The target is Mia14_0446, a small protein of the UPF0235 family. Its site is a stretch of beta strands and adjoining loops, and the binder is an antibody Fv.

Target sequence: MKILVSVIPNSRKSEVIKISDSSFKVKVDAPPVEGKANSRLITILSDYFNVPKSSITIVKGSLSKRKVIEIDDNILNK

Starting Fv: VH: QVQLQESGPGLVKPSQTLSLTCSFSGFSMDSDEFEMGWIRQPSGKGLEWLAHIDYDDDKHYNPSLKSRLTISKDTSKNQVSLKITSVTAADTAVYFCAHIRQVPLAIDYWGQGTLVTVSS VL: DIQMTQSTSSLSASVGDRVTITCRASQSVRYWLNWYQQKPGKAVKLLIYYVSRLHSGVPSRFSGSGSGTDYTLTISSLQQEDFATYFCQQEDDDIITFGQGTKLEIK

Computed backbone of the complex, before any changes:
Amino acid sequence: MKILVSVIPNSRKSEVIKISDSSFKVKVDAPPVEGKANSRLITILSDYFNVPKSSITIVKGSLSKRKVIEIDDNILNK
Amino acid sequence: QVQLQESGPGLVKPSQTLSLTCSFSGFSMDSDEFEMGWIRQPSGKGLEWLAHIDYDDDKHYNPSLKSRLTISKDTSKNQVSLKITSVTAADTAVYFCAHIRQVPLAIDYWGQGTLVTVSS
Amino acid sequence: DIQMTQSTSSLSASVGDRVTITCRASQSVRYWLNWYQQKPGKAVKLLIYYVSRLHSGVPSRFSGSGSGTDYTLTISSLQQEDFATYFCQQEDDDIITFGQGTKLEIK
């Protein structure tokens, strides 16, 4: 499964805002430096989708606020 | 309800700085969904993206023009501006300001455009 | 940077025709591929975003498809008001590029 994410870094608290079944805005409570925002994003999505962090891959947009993220369908629990 | 209006000088001499301003309504510069940019079109030619800026003052420029471009926003005036230094005849174009949707990304509302002519 | 090519600069068709406009990317752009309509003297309009999603207020005769490097805009039954120039556009790491445009002329 692939989803589109717009990241809002440096937020006071994390939040996942669903825009559609495949599009999300994610407030990340980490700075956008040295991969900290990306690592925190994966943790936030892992909790939101109830999947292991290892099932979540940033496929496109590693250095952008606009990201494409793949979640391994075989392990989705809801 | 979204409205965008470009304002520019009409005529600019070579080597001078071109300054453009965009006024808008129907969305807030204070929103974390705020993002706007500038696109130009020389007569009879295609569209060329110049720059965009978001709510967080994060700025992105066309790499081929980056050394001459400055995009900025003024929250007190609710305006976005673009400057292009050292203009030549190649900078003659219609200039559009536009709203940018962040996800999925799209340039979803465009101004009518303003013609800028660079001529001695 | 990713280059976008619209190999056809102009097309002629009749009202009621099915029209297809093509766009090729120099690399895969699957996710941030959009289509725009420009009529003389009017603001540019977003038609299709994310390859195939219809922007609000756009007639259902417009559709988009494609994957990898090859993308199409289709008008299923051409109307008089569809005389315009059509541009594809992509974004990669905040760099935005457009195709050269395809002018659609109605016979």

Residues are numbered sequentially along each chain, not by an antibody scheme. All structures and binding effects here come from computation, and none has been measured. Each mutant is made from the best design so far, the incumbent, and compared with it.

Heavy-chain E35D/D54N has lower predicted affinity than the starting Fv. It shortens an acidic side chain in CDR-H1 and neutralizes another in CDR-H2. Neither Fv can be placed reliably on the target, so contacts cannot explain the difference.

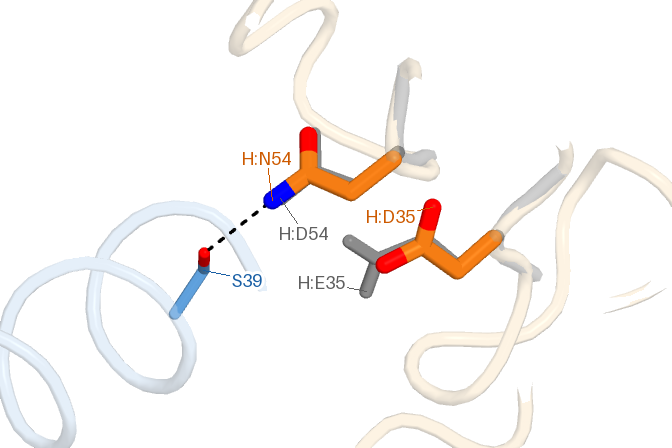
Heavy-chain E35D/D54N near target Ser39, with the old binder overlaid on the new pose, old side chains in gray, new ones in orange and the target in blue. Dashes in these pictures mark polar contacts in a single prediction; some don't hold up in repeat predictions, and the text doesn't count them.

With heavy-chain L105P and light-chain Y31F together, computed binding goes down. Proline constrains the CDR-H3 backbone, and phenylalanine removes a hydroxyl from CDR-L1. The binding mode remains uncertain, and the two effects cannot be separated.

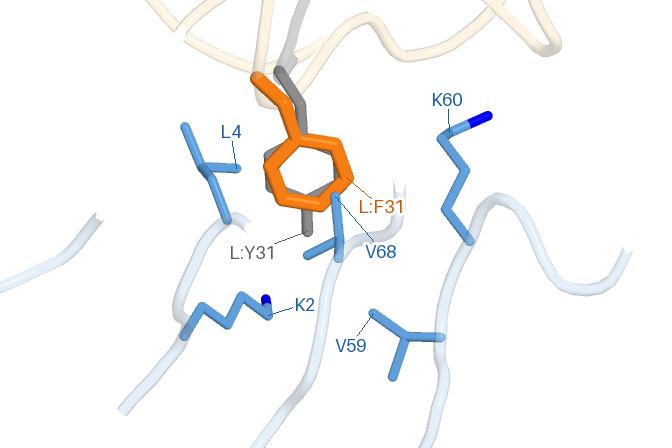
Light-chain Y31F with target Lys2, Leu4, Val59, Lys60 and Val68.

Light-chain D93N is predicted to improve binding and becomes the incumbent. The Fv now takes a defined position, with Asn93 of CDR-L3 grazing the target loop from Gly61 to Ser64. A neutral amide may suit this uncharged stretch because it can donate hydrogen bonds and is easier to desolvate than a carboxylate, though there are no reliable earlier contacts to compare.

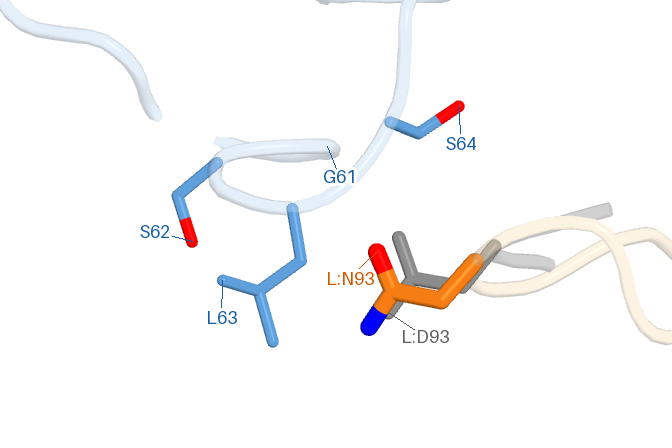
Light-chain D93N beside target Gly61, Ser62, Leu63 and Ser64.

Light-chain R30Y leaves predicted affinity about the same and is not kept. Arg30 in CDR-L1 makes a backbone hydrogen bond to target Lys60, whereas tyrosine only brushes target Lys2. Other contacts shift in ways that may cancel: light-chain Trp32 gains packing against target Arg66, for example, while heavy-chain Gln102 loses its hydrogen bond to target Ser6.

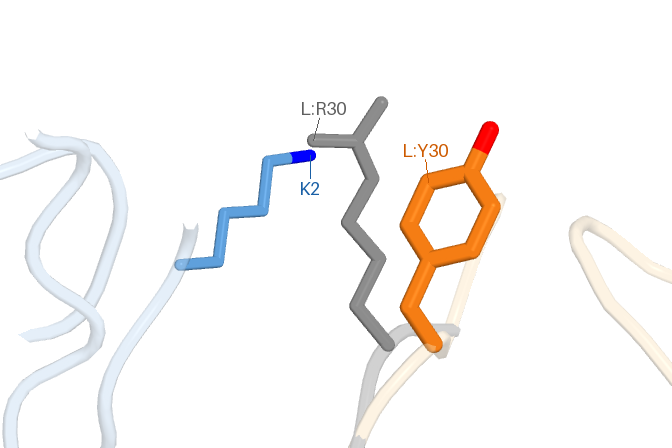
Light-chain R30Y near target Lys2, with the old binder overlaid on the new pose.

Predicted binding is much weaker with light-chain R53L. Arg53 in CDR-L2 hydrogen-bonds to target Ser22, which leucine's side chain cannot do, and the mutant has no dependable binding mode. This spot appears to need a polar partner.

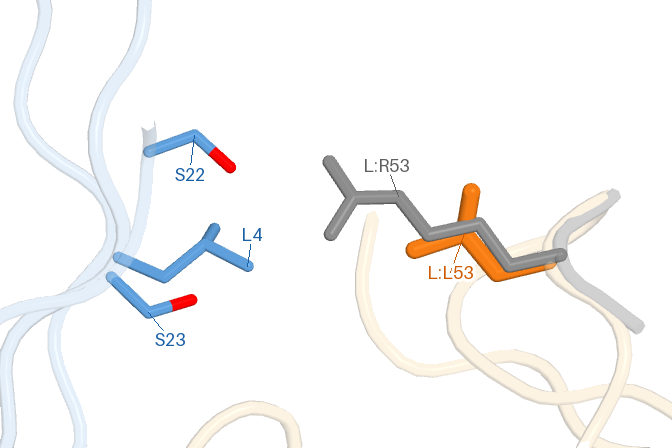
Light-chain R53L overlaid on the earlier pose, with target Leu4, Ser22 and Ser23.

Heavy-chain D58Y lowers predicted affinity. Asp58 in CDR-H2 forms a salt bridge with target Lys65, and with tyrosine there the placement of the Fv becomes uncertain. An aromatic ring is probably a poor exchange for the charge pair.

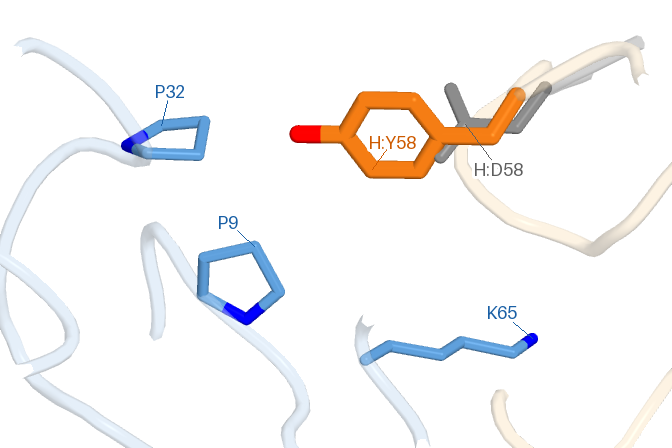
Heavy-chain D58Y with target Pro9, Pro32 and Lys65.

Heavy-chain D32Y is predicted to impair binding. Asp32 in CDR-H1 lies against target Ile8 and Lys25 and pairs with the lysine's charge. Tyrosine removes the acid and adds bulk, either of which could explain why the mutant no longer docks convincingly.

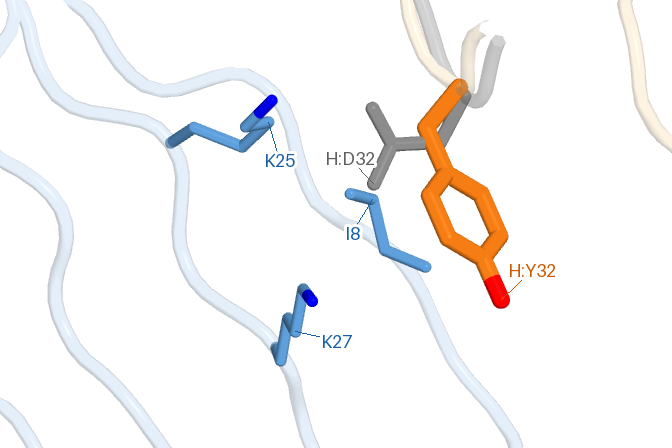
Heavy-chain D32Y overlaid on the earlier pose, with target Ile8, Lys25 and Lys27.

With heavy-chain V103I, computed binding goes up sharply, and the mutation joins light-chain D93N in the incumbent. Val103 in CDR-H3 rests on the target strand at Leu4, Val5 and Ser6. Isoleucine keeps those contacts and reaches target Ile19, suggesting that one extra carbon fills the space better while preserving the beta-branched shape. Light-chain Asn93 also settles against target Leu63 and hydrogen-bonds to its backbone.

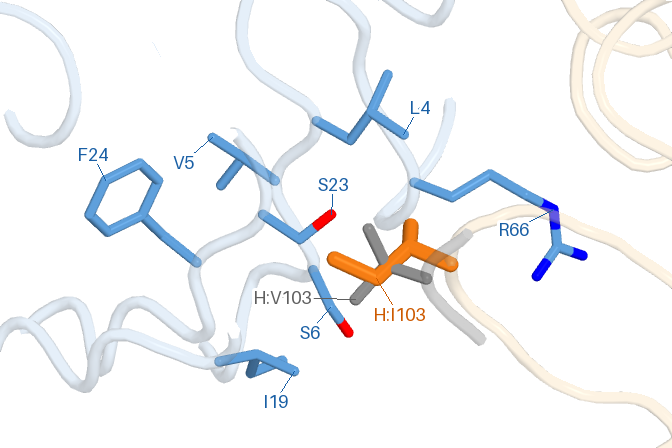
Heavy-chain V103I among target Leu4, Val5, Ser6, Ile19, Ser23, Phe24 and Arg66.

Heavy-chain P104N gives much lower predicted affinity. Pro104 sits against target Leu4, and the asparagine mutant has no well-defined position on the target. The proline ring probably supplies both a nonpolar surface and a restraint on the shape of CDR-H3.

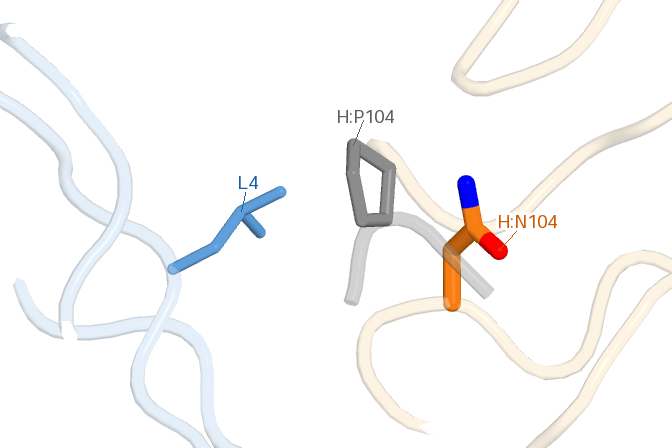
Heavy-chain P104N beside target Leu4.

Combining heavy-chain Y55L with light-chain R30Y makes predicted binding much weaker. Heavy-chain Tyr55 leans on target Ile8, while leucine finds no lasting contact. Light-chain position 30 trades a faint contact with target Val59 for packing against Lys60. Heavy-chain Glu33 and Asp56 also lose their salt bridges to target Lys25 and Lys65, respectively. Since R30Y alone changes little in an earlier incumbent, Y55L is the likelier cause, but it is not tested separately.

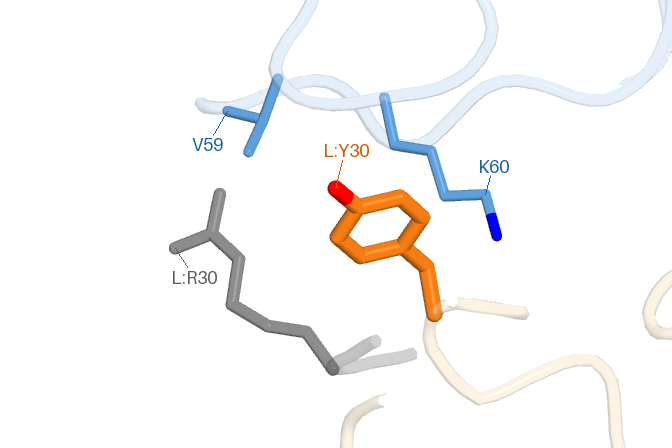
Light-chain R30Y with target Val59 and Lys60.

For heavy-chain D32F, computed binding goes down steeply. Phenylalanine cannot reproduce the salt bridge from Asp32 to target Lys25, and the complex is no longer modelled reliably. Both aromatic replacements fare poorly, which points to a preference for a small acid here.

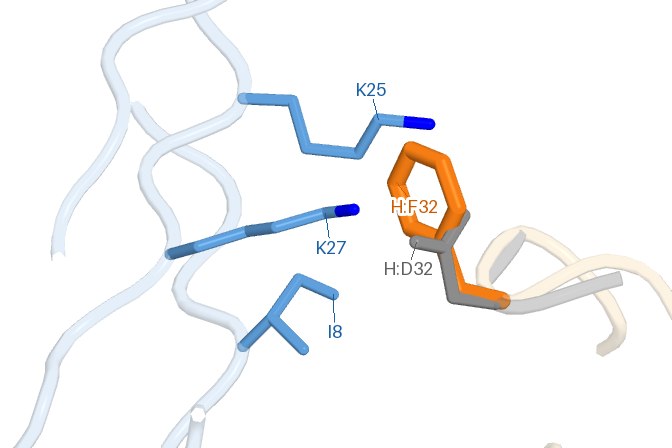
Heavy-chain D32F overlaid on the earlier pose, with target Ile8, Lys25 and Lys27.

Heavy-chain E35G with light-chain Y31F is predicted to impair binding severely. Glycine removes the salt bridge between heavy-chain Glu35 and target Arg66 and leaves no side chain in its place. Light-chain Tyr31, which lies against target Lys2, Val59, Lys60 and Val68, loses its hydroxyl. The mutant's binding mode is unclear, and either mutation could be responsible.

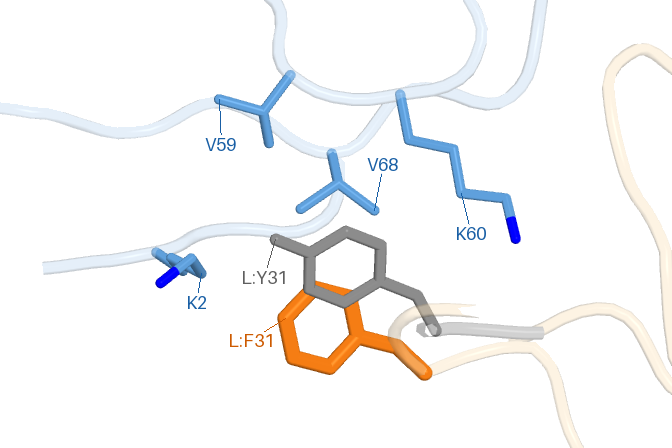
Light-chain Y31F with target Lys2, Val59, Lys60 and Val68.

Predicted affinity is much lower with light-chain N93T. Asn93 contacts target Leu63 and hydrogen-bonds to its backbone, but threonine merely skims target Ser64. The shorter, branched side chain probably cannot reach as the amide does. Light-chain Glu91 also loses its backbone hydrogen bond to target Lys60, among other losses that a regained bond from light-chain Arg53 to target Ser22 does not offset.

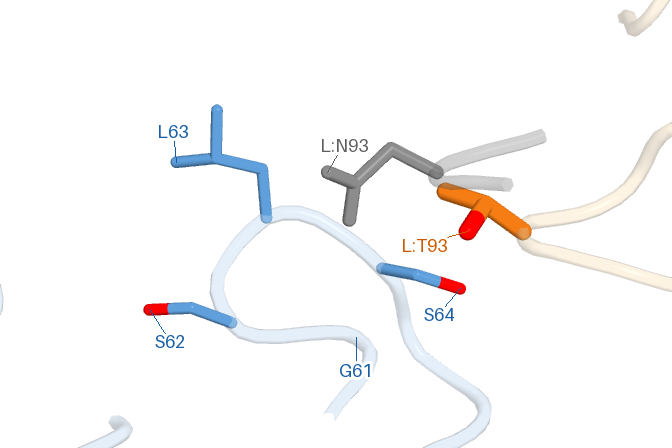
Light-chain N93T beside target Gly61, Ser62, Leu63 and Ser64.

Heavy-chain E35W/L105P makes predicted binding stronger, and both mutations enter the incumbent. Trp35 replaces the salt bridge to target Arg66 with packing, while Pro105 lies against that arginine as leucine did. Light-chain Glu91 also gives up its salt bridge to target Arg66, and heavy-chain Gln102 moves its hydrogen bond there from target Ser6. Light-chain Asn93 gains contacts with target Gly61 and the Ser62 backbone, while heavy-chain Tyr55 leaves target Ile8. An indole can suit arginine through cation-pi attraction, and proline may steady CDR-H3, but neither mutation can be credited alone.

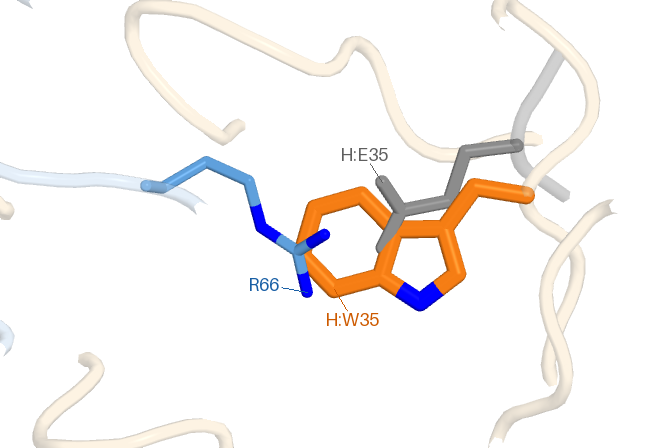
Heavy-chain E35W beside target Arg66.

Light-chain W32L sends computed binding down. Trp32 in CDR-L1 spans target Leu4, Lys60, Arg66 and Val68, whereas leucine holds only Lys60 and Val68. Heavy-chain Ile103 also shifts from target Arg66 toward Ser23 and Phe24. The broad ring seems to cover these strands in a way that a smaller hydrophobic group cannot.

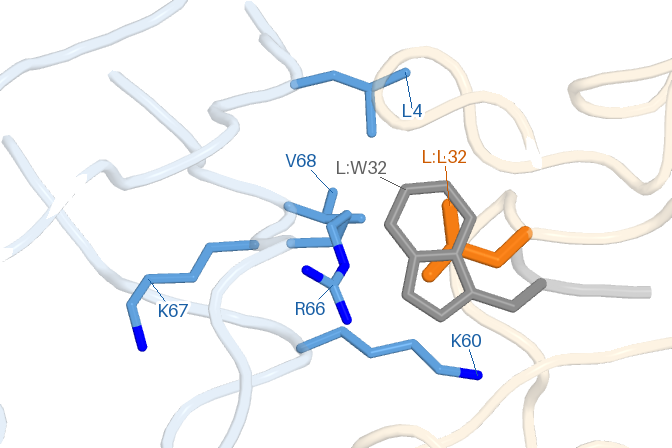
Light-chain W32L with target Leu4, Lys60, Arg66, Lys67 and Val68.

The mutant carrying heavy-chain I103S and light-chain V29E has much lower predicted affinity. Isoleucine's packing against target Leu4, Val5, Ser6 and Arg66 gives way to glancing contacts from serine. Light-chain position 29 loses its backbone hydrogen bond to target Lys60, and light-chain Arg30 ends up near that lysine's like charge. Lost packing and a disturbed CDR-L1 may both contribute.

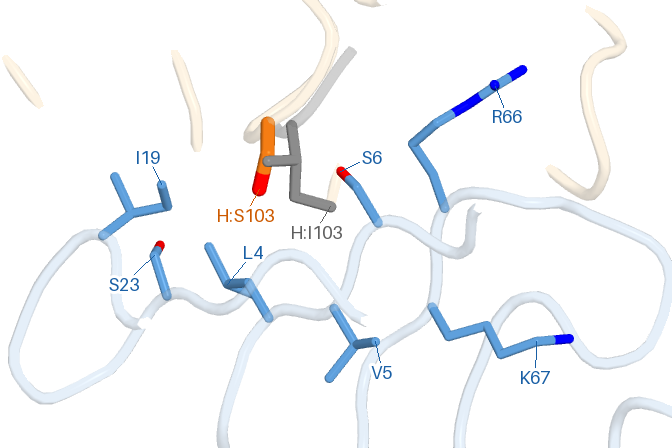
Heavy-chain I103S among target Leu4, Val5, Ser6, Ile19, Ser23, Arg66 and Lys67.

Predicted binding is weaker with light-chain Y31H. Tyrosine covers target Lys2, Val59, Lys60 and Val68, while histidine keeps no consistent contact, and light-chain Val29 loses its backbone bond to target Lys60. The smaller, more polar ring is probably a poorer match for valines and the aliphatic stems of lysines.

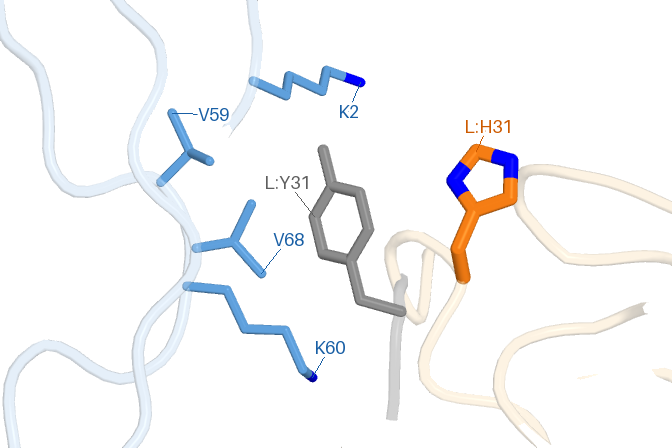
Light-chain Y31H with target Lys2, Val59, Lys60 and Val68.

With light-chain D92N, computed binding is essentially unchanged, so the incumbent stays. The salt bridge to target Lys60 becomes a hydrogen bond, and light-chain Asn93 loses its packing against target Gly61. A polar partner for the lysine appears sufficient at this CDR-L3 position.

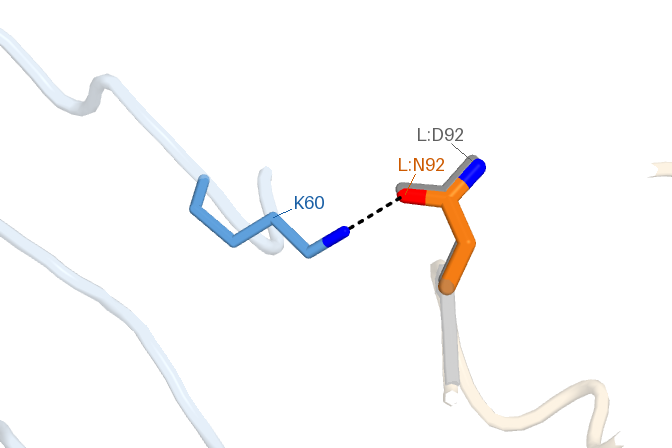
Light-chain D92N beside target Lys60.

The best design carries heavy-chain E35W/V103I/L105P and light-chain D93N. Its predicted affinity is much higher than that of the starting Fv, and its interface is modelled with confidence.

Final Fv: VH: QVQLQESGPGLVKPSQTLSLTCSFSGFSMDSDEFWMGWIRQPSGKGLEWLAHIDYDDDKHYNPSLKSRLTISKDTSKNQVSLKITSVTAADTAVYFCAHIRQIPPAIDYWGQGTLVTVSS VL: DIQMTQSTSSLSASVGDRVTITCRASQSVRYWLNWYQQKPGKAVKLLIYYVSRLHSGVPSRFSGSGSGTDYTLTISSLQQEDFATYFCQQEDNDIITFGQGTKLEIK

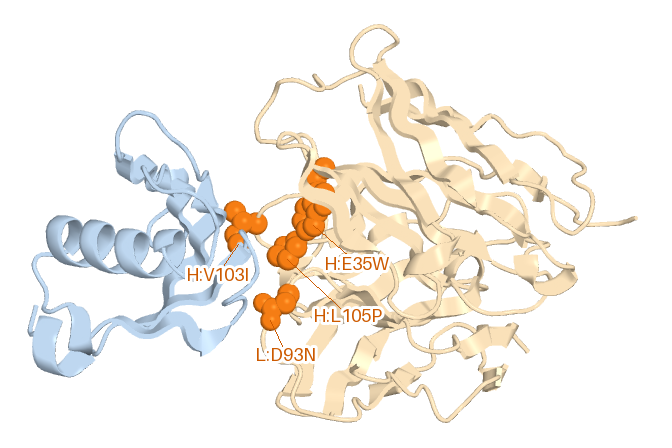
The whole final complex, with the target in pale blue, the binder in pale orange and the side chains that differ from the start as orange spheres.

The predictions favor a binder that covers the target's strands with closely fitted nonpolar and aromatic side chains. Heavy-chain Ile103 and Pro104 meet the strand around target Leu4, joined by light-chain Tyr50, while light-chain Tyr31 and Trp32 spread over target Lys60, Val68 and their neighbors. At target Arg66, the preferred arrangement is heavy-chain Trp35 and Pro105 together, with a hydrogen bond from heavy-chain Gln102 and a salt bridge from light-chain Asp94.

Around that center, the predictions favor acids facing lysines: heavy-chain Asp32 and Glu33 for target Lys25, and heavy-chain Asp54, Asp56 and Asp58 for target Lys65. The target backbone at Ser62 and Leu63 is best matched by the neutral amide of light-chain Asn93. Light-chain position 92 accepts an acid or an amide, and position 30 tolerates tyrosine as a single mutation. The changes to avoid, on these predictions, are aromatics at heavy-chain 32 or 58, polar replacements at heavy-chain 104 and probably 103, smaller side chains at light-chain 31 or 32, leucine at light-chain 53, and aspartate or threonine at light-chain 93.